User: The target is a helix-turn-helix transcriptional regulator from Macrococcus: MIKTNGSELKILLLKKGMNYTNLSKNVNVGSSYLSLIANNRRSPSKKLALRIAEFLEVPVEKIFEIE

The starting binder is a nanobody: EVQLQASGGGLVQAGGSLRLSCAASGRGFDTYGMAWFRQAPGKEREFVTAITAILGKTSYTDSVKGRFTISRDNAKNTVYLEMNSLKPEDTAVYYCATQRYAILSYLRRPSSLSYWGQGTQVTVSS

Here is the predicted structure of the unmutated complex.
Amino acid sequence: MIKTNGSELKILLLKKGMNYTNLSKNVNVGSSYLSLIANNRRSPSKKLALRIAEFLEVPVEKIFEIE
Amino acid sequence: EVQLQASGGGLVQAGGSLRLSCAASGRGFDTYGMAWFRQAPGKEREFVTAITAILGKTSYTDSVKGRFTISRDNAKNTVYLEMNSLKPEDTAVYYCATQRYAILSYLRRPSSLSYWGQGTQVTVSS
Repeated sequence: MIKTNGSELKILLLKKGMNYTNLSKNVNVGSSYLSLIANNRRSPSKKLALRIAEFLEVPVEKIFEIE
Repeated sequence: EVQLQASGGGLVQAGGSLRLSCAASGRGFDTYGMAWFRQAPGKEREFVTAITAILGKTSYTDSVKGRFTISRDNAKNTVYLEMNSLKPEDTAVYYCATQRYAILSYLRRPSSLSYWGQGTQVTVSS
């Protein structure tokens, strides 16, 4: 499924002055679900992965391994 | 792979309006960002506008802001460019282009876009 580079996600959020609460509000998912995604305890959908990448303005492959 | 077909160009008087369509074939259109570029005779191809796949973020080059509107219809696999208050300097061949998973910065760069439509001519007479 889709794997998440949690270290890269955390670094990106830190650089942008954000936390998981800020991200959750902007991508319309719960912050605990984002934490599970970041730790690879849950796989995001392709559309959620894209939504996160579009919001953060980074290529999807920087954060996610799709397939 | 994606095939793109741009249409809707034509000859129009200054101040007029046109609507361009870019129809996509292939799977997964809802994961593709879309961009419009144009090329006037003797000039380099330039970015006009783009729309992202999921959030629908848009970007416009300054010369078309307020006059052009990009939209997408995922049910029809089509992106539209509504062009109002057309000026002679808008005369160009308009190309649509796309890239899967593209963010706005990718859509602004021609080298980042894998699929290009054949252009459609827009001519604005004074």

Where do they meet?

Expert: The nanobody sits against a helical stretch of the target from Lys46 to Phe55, the following loop from Glu57 to Pro59, and Val60 and Ile66 beyond it. Residues are numbered sequentially along each chain, not by an antibody scheme. All structures and binding changes here are computed, not measured.

User: What does T31Q do in CDR1?

Expert: It is predicted to be harmless, with no real gain. The binder's Thr31 only grazes target Leu50, and the longer glutamine brushes both Lys46 and Leu50 without settling against either. The starting design remains the parent, the design on which the next candidate is built.

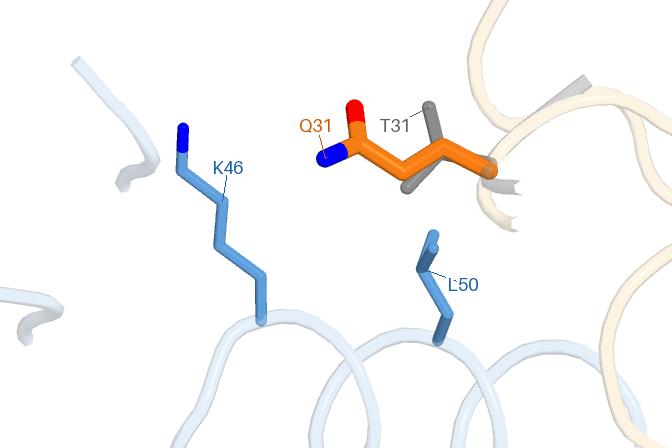
T31Q is shown with the old side chain in gray, the new one in orange, and target Lys46 and Leu50 in blue. Here and below, any dashes link polar atoms that lie close in one sampled model; the discussion ignores those that don't recur across predictions.

User: And I103V in CDR3?

Expert: This substitution is predicted to be helpful. Isoleucine lies against target Glu57, Val58 and Pro59, whereas valine keeps Val58 and meets the target's Ala53 and Glu54. Being one carbon smaller may let it sit closer to the helix while staying hydrophobic. This candidate becomes the parent.

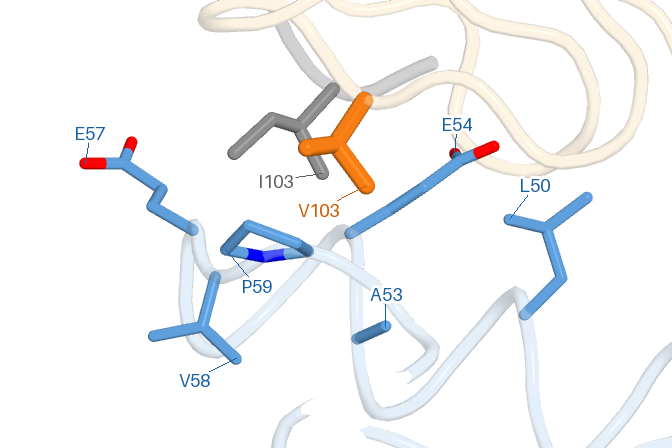
I103V is shown among target Leu50, Ala53, Glu54, Glu57, Val58 and Pro59.

User: How does G56S in CDR2 fare?

Expert: The prediction is that it is harmful. Glycine and serine both make only glancing contact with target Glu54, so the contacts do not explain the loss. The parent keeps Gly56.

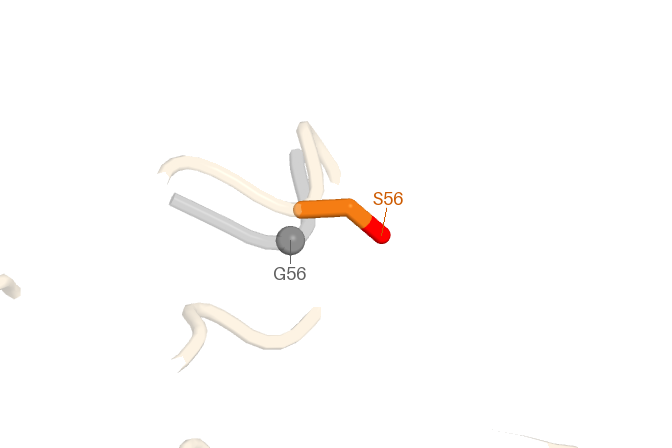
G56S is shown with no target residue near enough to draw.

User: What about I54N and L55Q together in CDR2?

Expert: The pair is predicted to be very harmful. In the parent, Ile54 rests on target Lys47, Leu50, Arg51 and Glu54, while Leu55 covers target Arg51, Glu54 and Phe55. The candidate has no reliable modelled placement, but two polar amides are probably a poor match for these hydrophobic residues and the carbon stems of the charged ones. Neither substitution is kept.

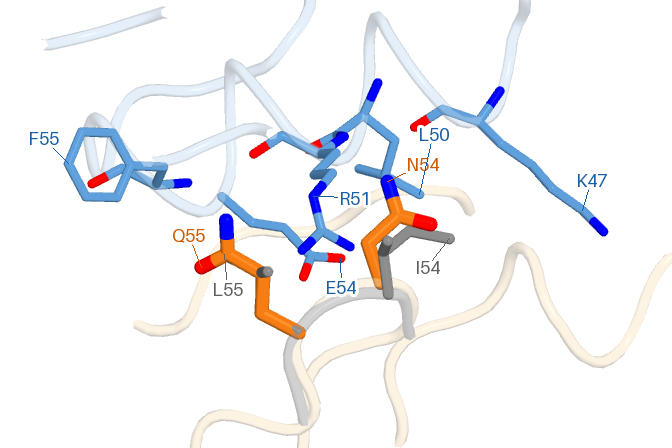
I54N and L55Q are laid onto the parent's pose beside target Lys47, Leu50, Arg51, Glu54 and Phe55.

User: What happens with L55D alone?

Expert: It is predicted to be strongly harmful, and the parent stands. No dependable complex emerges. Aspartate might seem a partner for target Arg51, but it removes leucine's hydrophobic surface and would bring a negative charge near target Glu54, either of which could account for the loss.

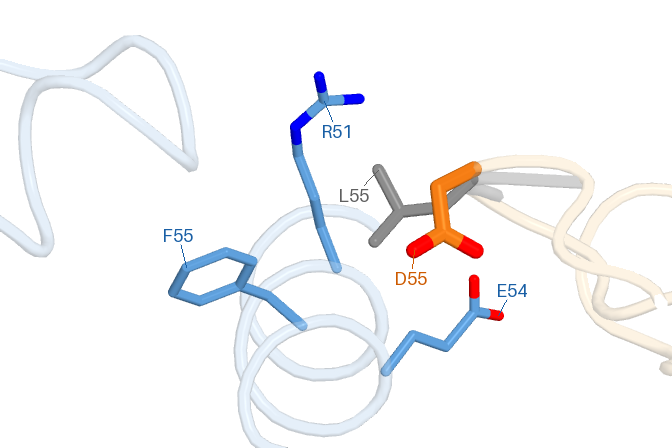
L55D is overlaid on the parent's pose with target Arg51, Glu54 and Phe55.

User: And D30E in CDR1 with A53V in CDR2?

Expert: Together they are predicted to be very harmful, and both are dropped. The parent's Asp30 forms a salt bridge with target Lys47, and its Ala53 backbone hydrogen-bonds to target Glu54. Both replacements add bulk, which may upset a close fit, but the candidate's position is uncertain and neither can be blamed alone.

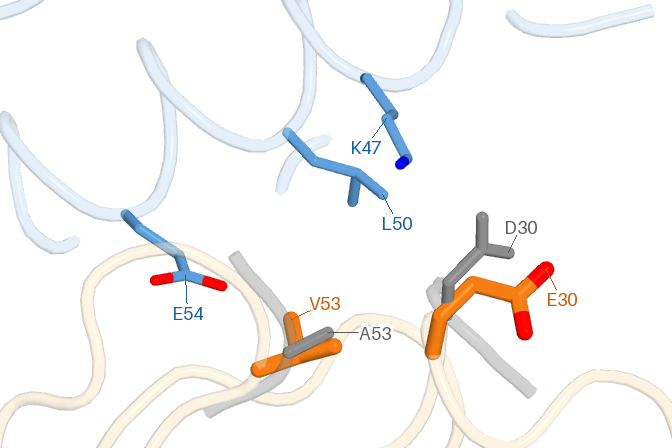
A53V and D30E appear with target Lys47, Leu50 and Glu54.

User: What comes of G56R in CDR2 with Y101L in CDR3?

Expert: This combination is predicted to be helpful, and both substitutions enter the parent. Arg56, like the glycine before it, only skims target Glu54. Tyr101 lies against target Leu50, Val60 and Ile66, while Leu101 rests on Lys46 and Leu50. A compact aliphatic side chain may suit that helical surface, although its effect cannot be separated from the arginine's.

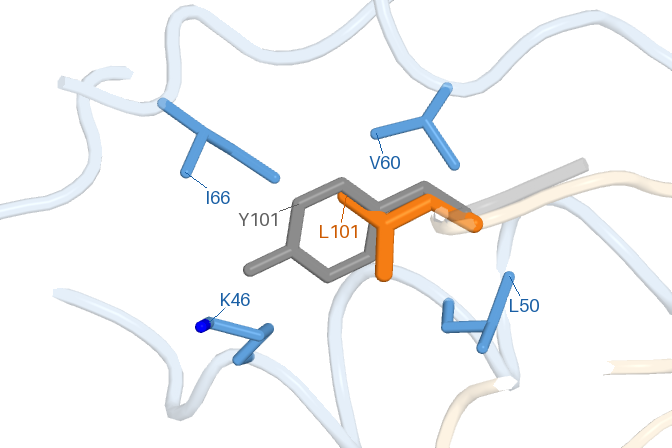
Y101L is shown with target Lys46, Leu50, Val60 and Ile66.

User: What about Q99E in CDR3?

Expert: It is predicted to be harmless, leaving things about level. Neither glutamine nor glutamate holds a lasting contact with the target, so the new charge has no evident partner. The parent retains Gln99.

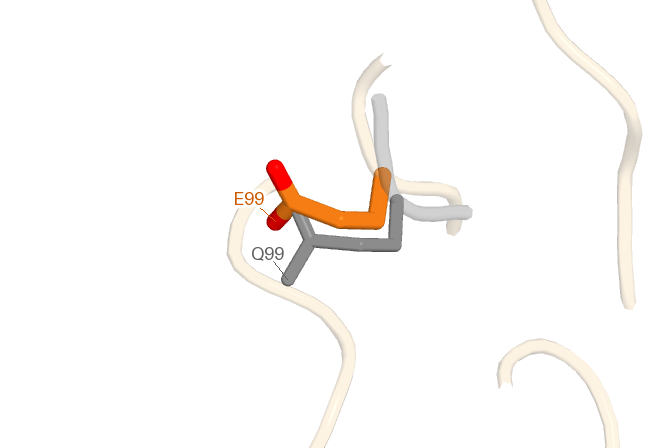
Q99E appears with no target residue close enough to draw.

User: How do D30T and I54L do together?

Expert: They are predicted to be severely harmful, and the parent is unchanged. Threonine lacks the charge that pairs the binder's Asp30 with target Lys47. Leucine is hydrophobic like isoleucine but branches differently, which could alter the fit against target Leu50 and Arg51. With no trustworthy structure for the candidate, either explanation remains possible.

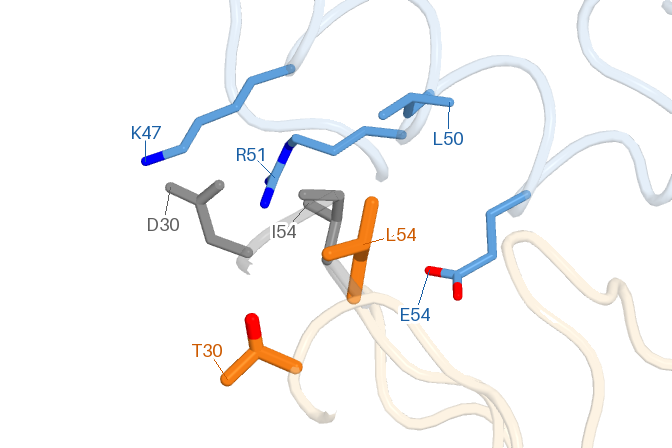
I54L and D30T are shown near target Lys47, Leu50, Arg51 and Glu54.

User: And T52I in CDR2?

Expert: On its own, it is predicted to be very harmful. The binder's Thr52 both touches and hydrogen-bonds to target Glu54. Isoleucine still touches it but has no hydroxyl, and that bond disappears, as does the one from binder Lys57 to the Glu54 backbone. This suggests that threonine supports a small polar network, and it stays in the parent.

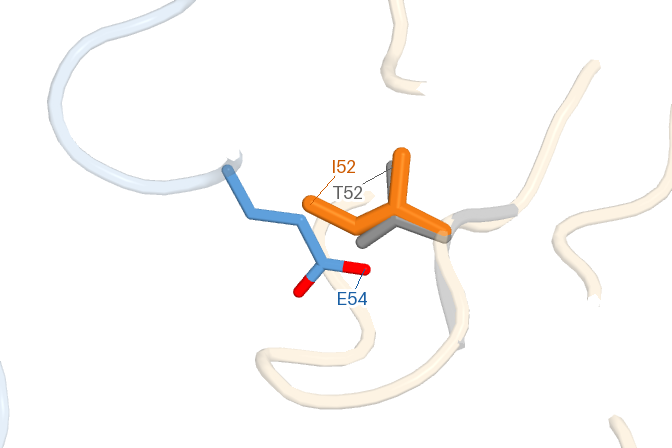
T52I is shown beside target Glu54.

User: What if L55F is combined with the reversion L101Y?

Expert: That candidate is predicted to be highly harmful, so both leucines stay. In the parent, Leu55 meets target Arg51, Glu54 and Phe55, and Leu101 meets target Lys46 and Leu50. The candidate cannot be placed with confidence. Since earlier parents accommodate Tyr101, a poorly fitting ring at binder position 55 is the likelier cause, though it is not tested alone.

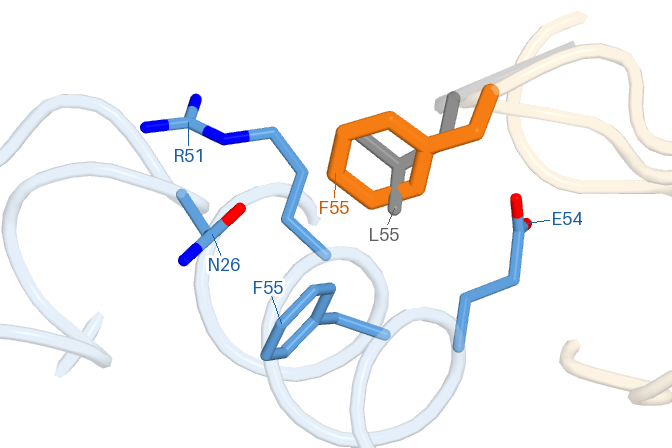
L55F appears with target Asn26, Arg51, Glu54 and Phe55.

User: What does A53S do?

Expert: It is predicted to be very harmful and is not carried forward. The binder's Ala53 bonds to target Glu54 through its backbone, which serine could in principle also do. No reliable pose results, and the known contact does not explain why one added hydroxyl costs so much.

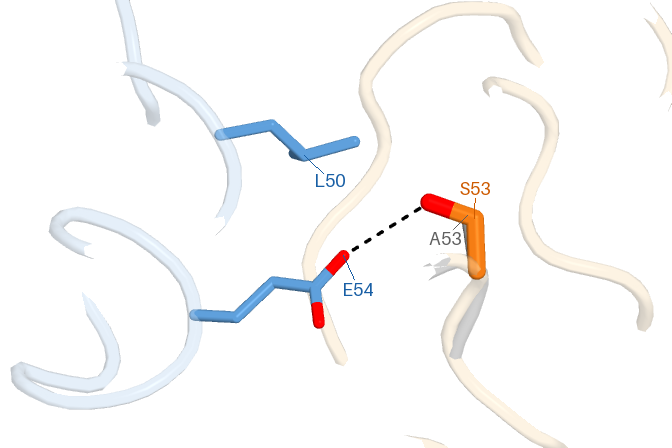
A53S is shown with target Leu50 and Glu54.

User: How about Y106L with P110E in CDR3?

Expert: These two are predicted to be helpful, giving a new parent. Before the change, Tyr106 leans on target Pro59 and hydrogen-bonds to Glu61, whereas Leu106 merely brushes Pro59. Binder position 110 has no persistent target contact as either proline or glutamate. The contacts do not account for the gain, and neither substitution can take the credit alone.

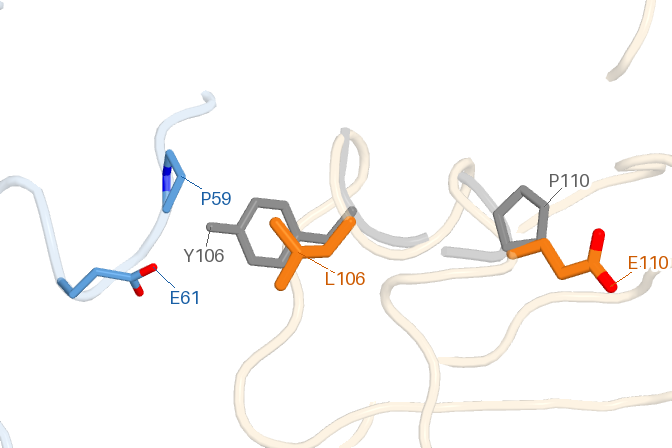
Y106L and P110E are shown with target Pro59 and Glu61.

User: And D30I with L101W?

Expert: The predicted effect is strongly harmful, and neither is adopted. Ile30 still lies against target Lys47 but loses aspartate's salt bridge. Trp101 keeps leucine's contacts with target Lys46 and Leu50 and adds Val60 and Ile66. Touching more of the target is therefore no guarantee of improvement, and the lost charge pair, the bulky ring or both may be responsible.

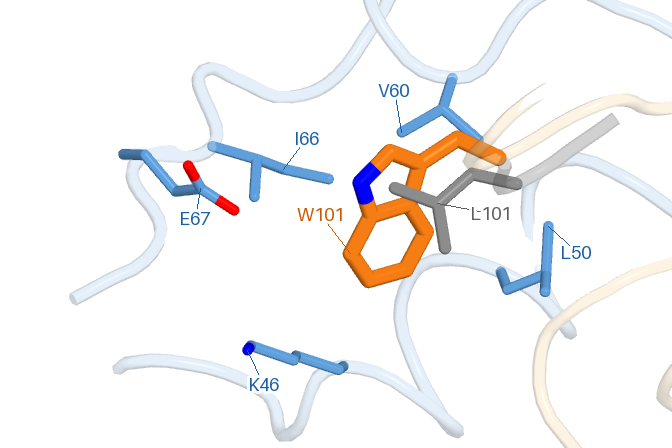
L101W is shown among target Lys46, Leu50, Val60, Ile66 and Glu67.

User: What about T52I together with K57Y in CDR2?

Expert: This pairing is predicted to be very harmful, leaving the parent in place. The parent's Lys57 hydrogen-bonds to the backbones of target Glu54 and Phe55 and forms a salt bridge with target Glu57, which tyrosine cannot reproduce. The candidate has no well-defined placement. T52I, which removes a hydrogen bond to Glu54, is already very costly alone, so the tyrosine's share is unknown.

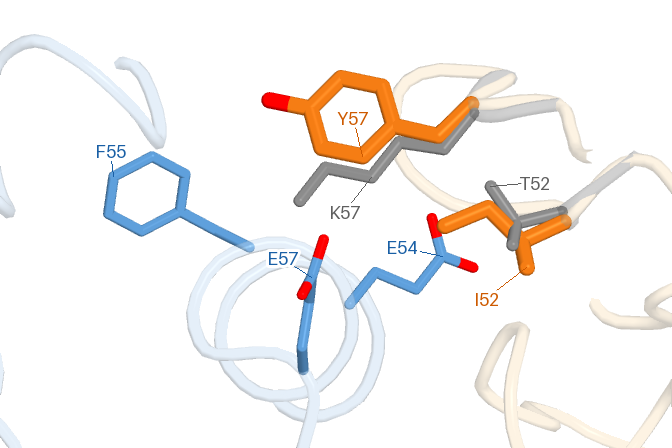
K57Y and T52I are laid onto the parent's pose near target Glu54, Phe55 and Glu57.

User: How does D30G with L101R turn out?

Expert: It is predicted to be severely harmful and is set aside. Glycine removes the side chain that pairs with target Lys47, and arginine would put a positive charge where leucine meets target Lys46 and Leu50. Both are plausible liabilities, but no credible complex is available to show the new contacts.

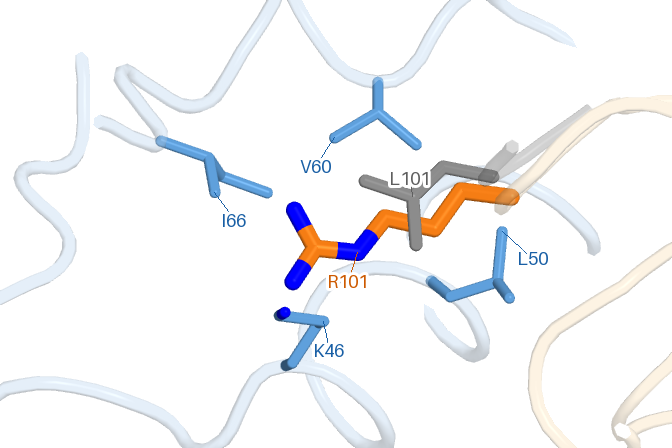
L101R is overlaid on the parent's pose with target Lys46, Leu50, Val60 and Ile66.

User: What does R100E do in CDR3?

Expert: The charge reversal is predicted to be helpful. The binder's Arg100 holds a positive charge close to target Lys46, while Glu100 forms a salt bridge with that lysine. Turning a repulsion into an attraction is the likely reason for the gain, and this candidate becomes the parent.

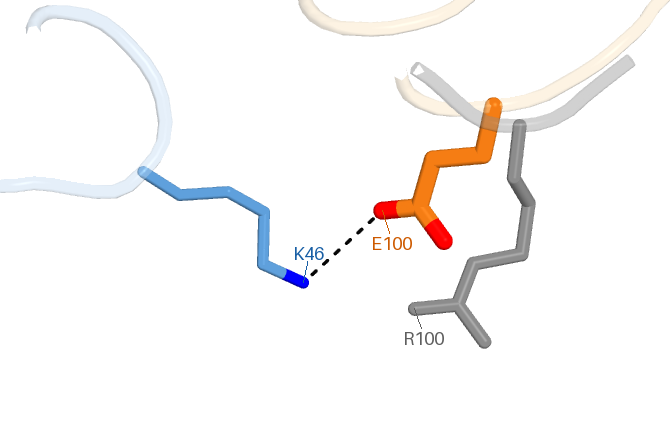
R100E is shown beside target Lys46.

User: And I54R?

Expert: Arginine here is predicted to be very harmful, so Ile54 stays. The isoleucine nestles among target Lys47, Leu50, Arg51 and Glu54, with its backbone bonded to Glu54. The candidate's pose is unresolved, but a long cationic side chain would probably fit poorly and be repelled by Lys47 and Arg51.

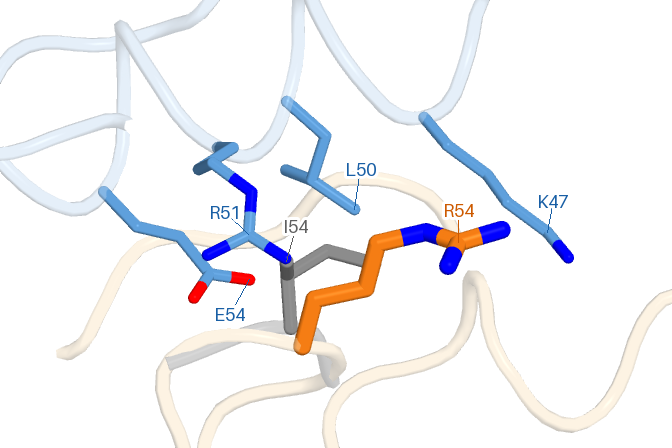
I54R is laid onto the parent's pose among target Lys47, Leu50, Arg51 and Glu54.

User: Which design is best overall?

Expert: The best carries G56R, R100E, Y101L, I103V, Y106L and P110E. It is predicted to be far better than the start, with a confidently modelled interface.

Its sequence is: EVQLQASGGGLVQAGGSLRLSCAASGRGFDTYGMAWFRQAPGKEREFVTAITAILRKTSYTDSVKGRFTISRDNAKNTVYLEMNSLKPEDTAVYYCATQELAVLSLLRRESSLSYWGQGTQVTVSS

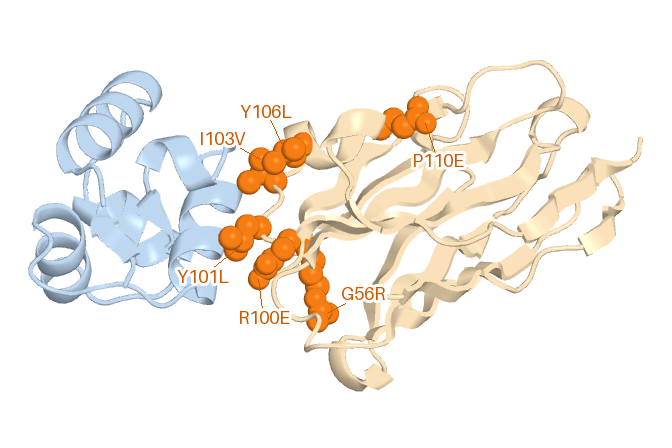
The whole final complex is shown with the target in pale blue, the binder in pale orange, and side chains that differ from the start as orange spheres.

User: What does this target want from a binder?

Expert: The predictions favor a CDR2 fitted closely around target Glu54, with hydrogen bonds from the binder's Thr52 and the backbone of its Ala53, Ile54 and Leu55. That means a small hydroxyl side chain at 52, alanine at 53, and aliphatic side chains at 54 and 55. Alongside them, binder Lys57 reaches the target's backbone and Glu57.

They also favor acidic residues facing the target's lysines, with binder Asp30 at Lys47 and Glu100 at Lys46, although Asp30 is only ever changed along with another residue. In CDR3, compact hydrophobic side chains appear to suit the site: Val103 against target Ala53, Glu54 and Val58 and, less certainly, Leu101 against target Leu50, which binder Thr31 also covers in the final model.

The changes to avoid, on these predictions, are losing the hydroxyl at binder position 52, enlarging Ala53, and putting charged or polar side chains at 54 and 55. Every candidate that replaces Asp30 also fares much worse, so it is best left in place.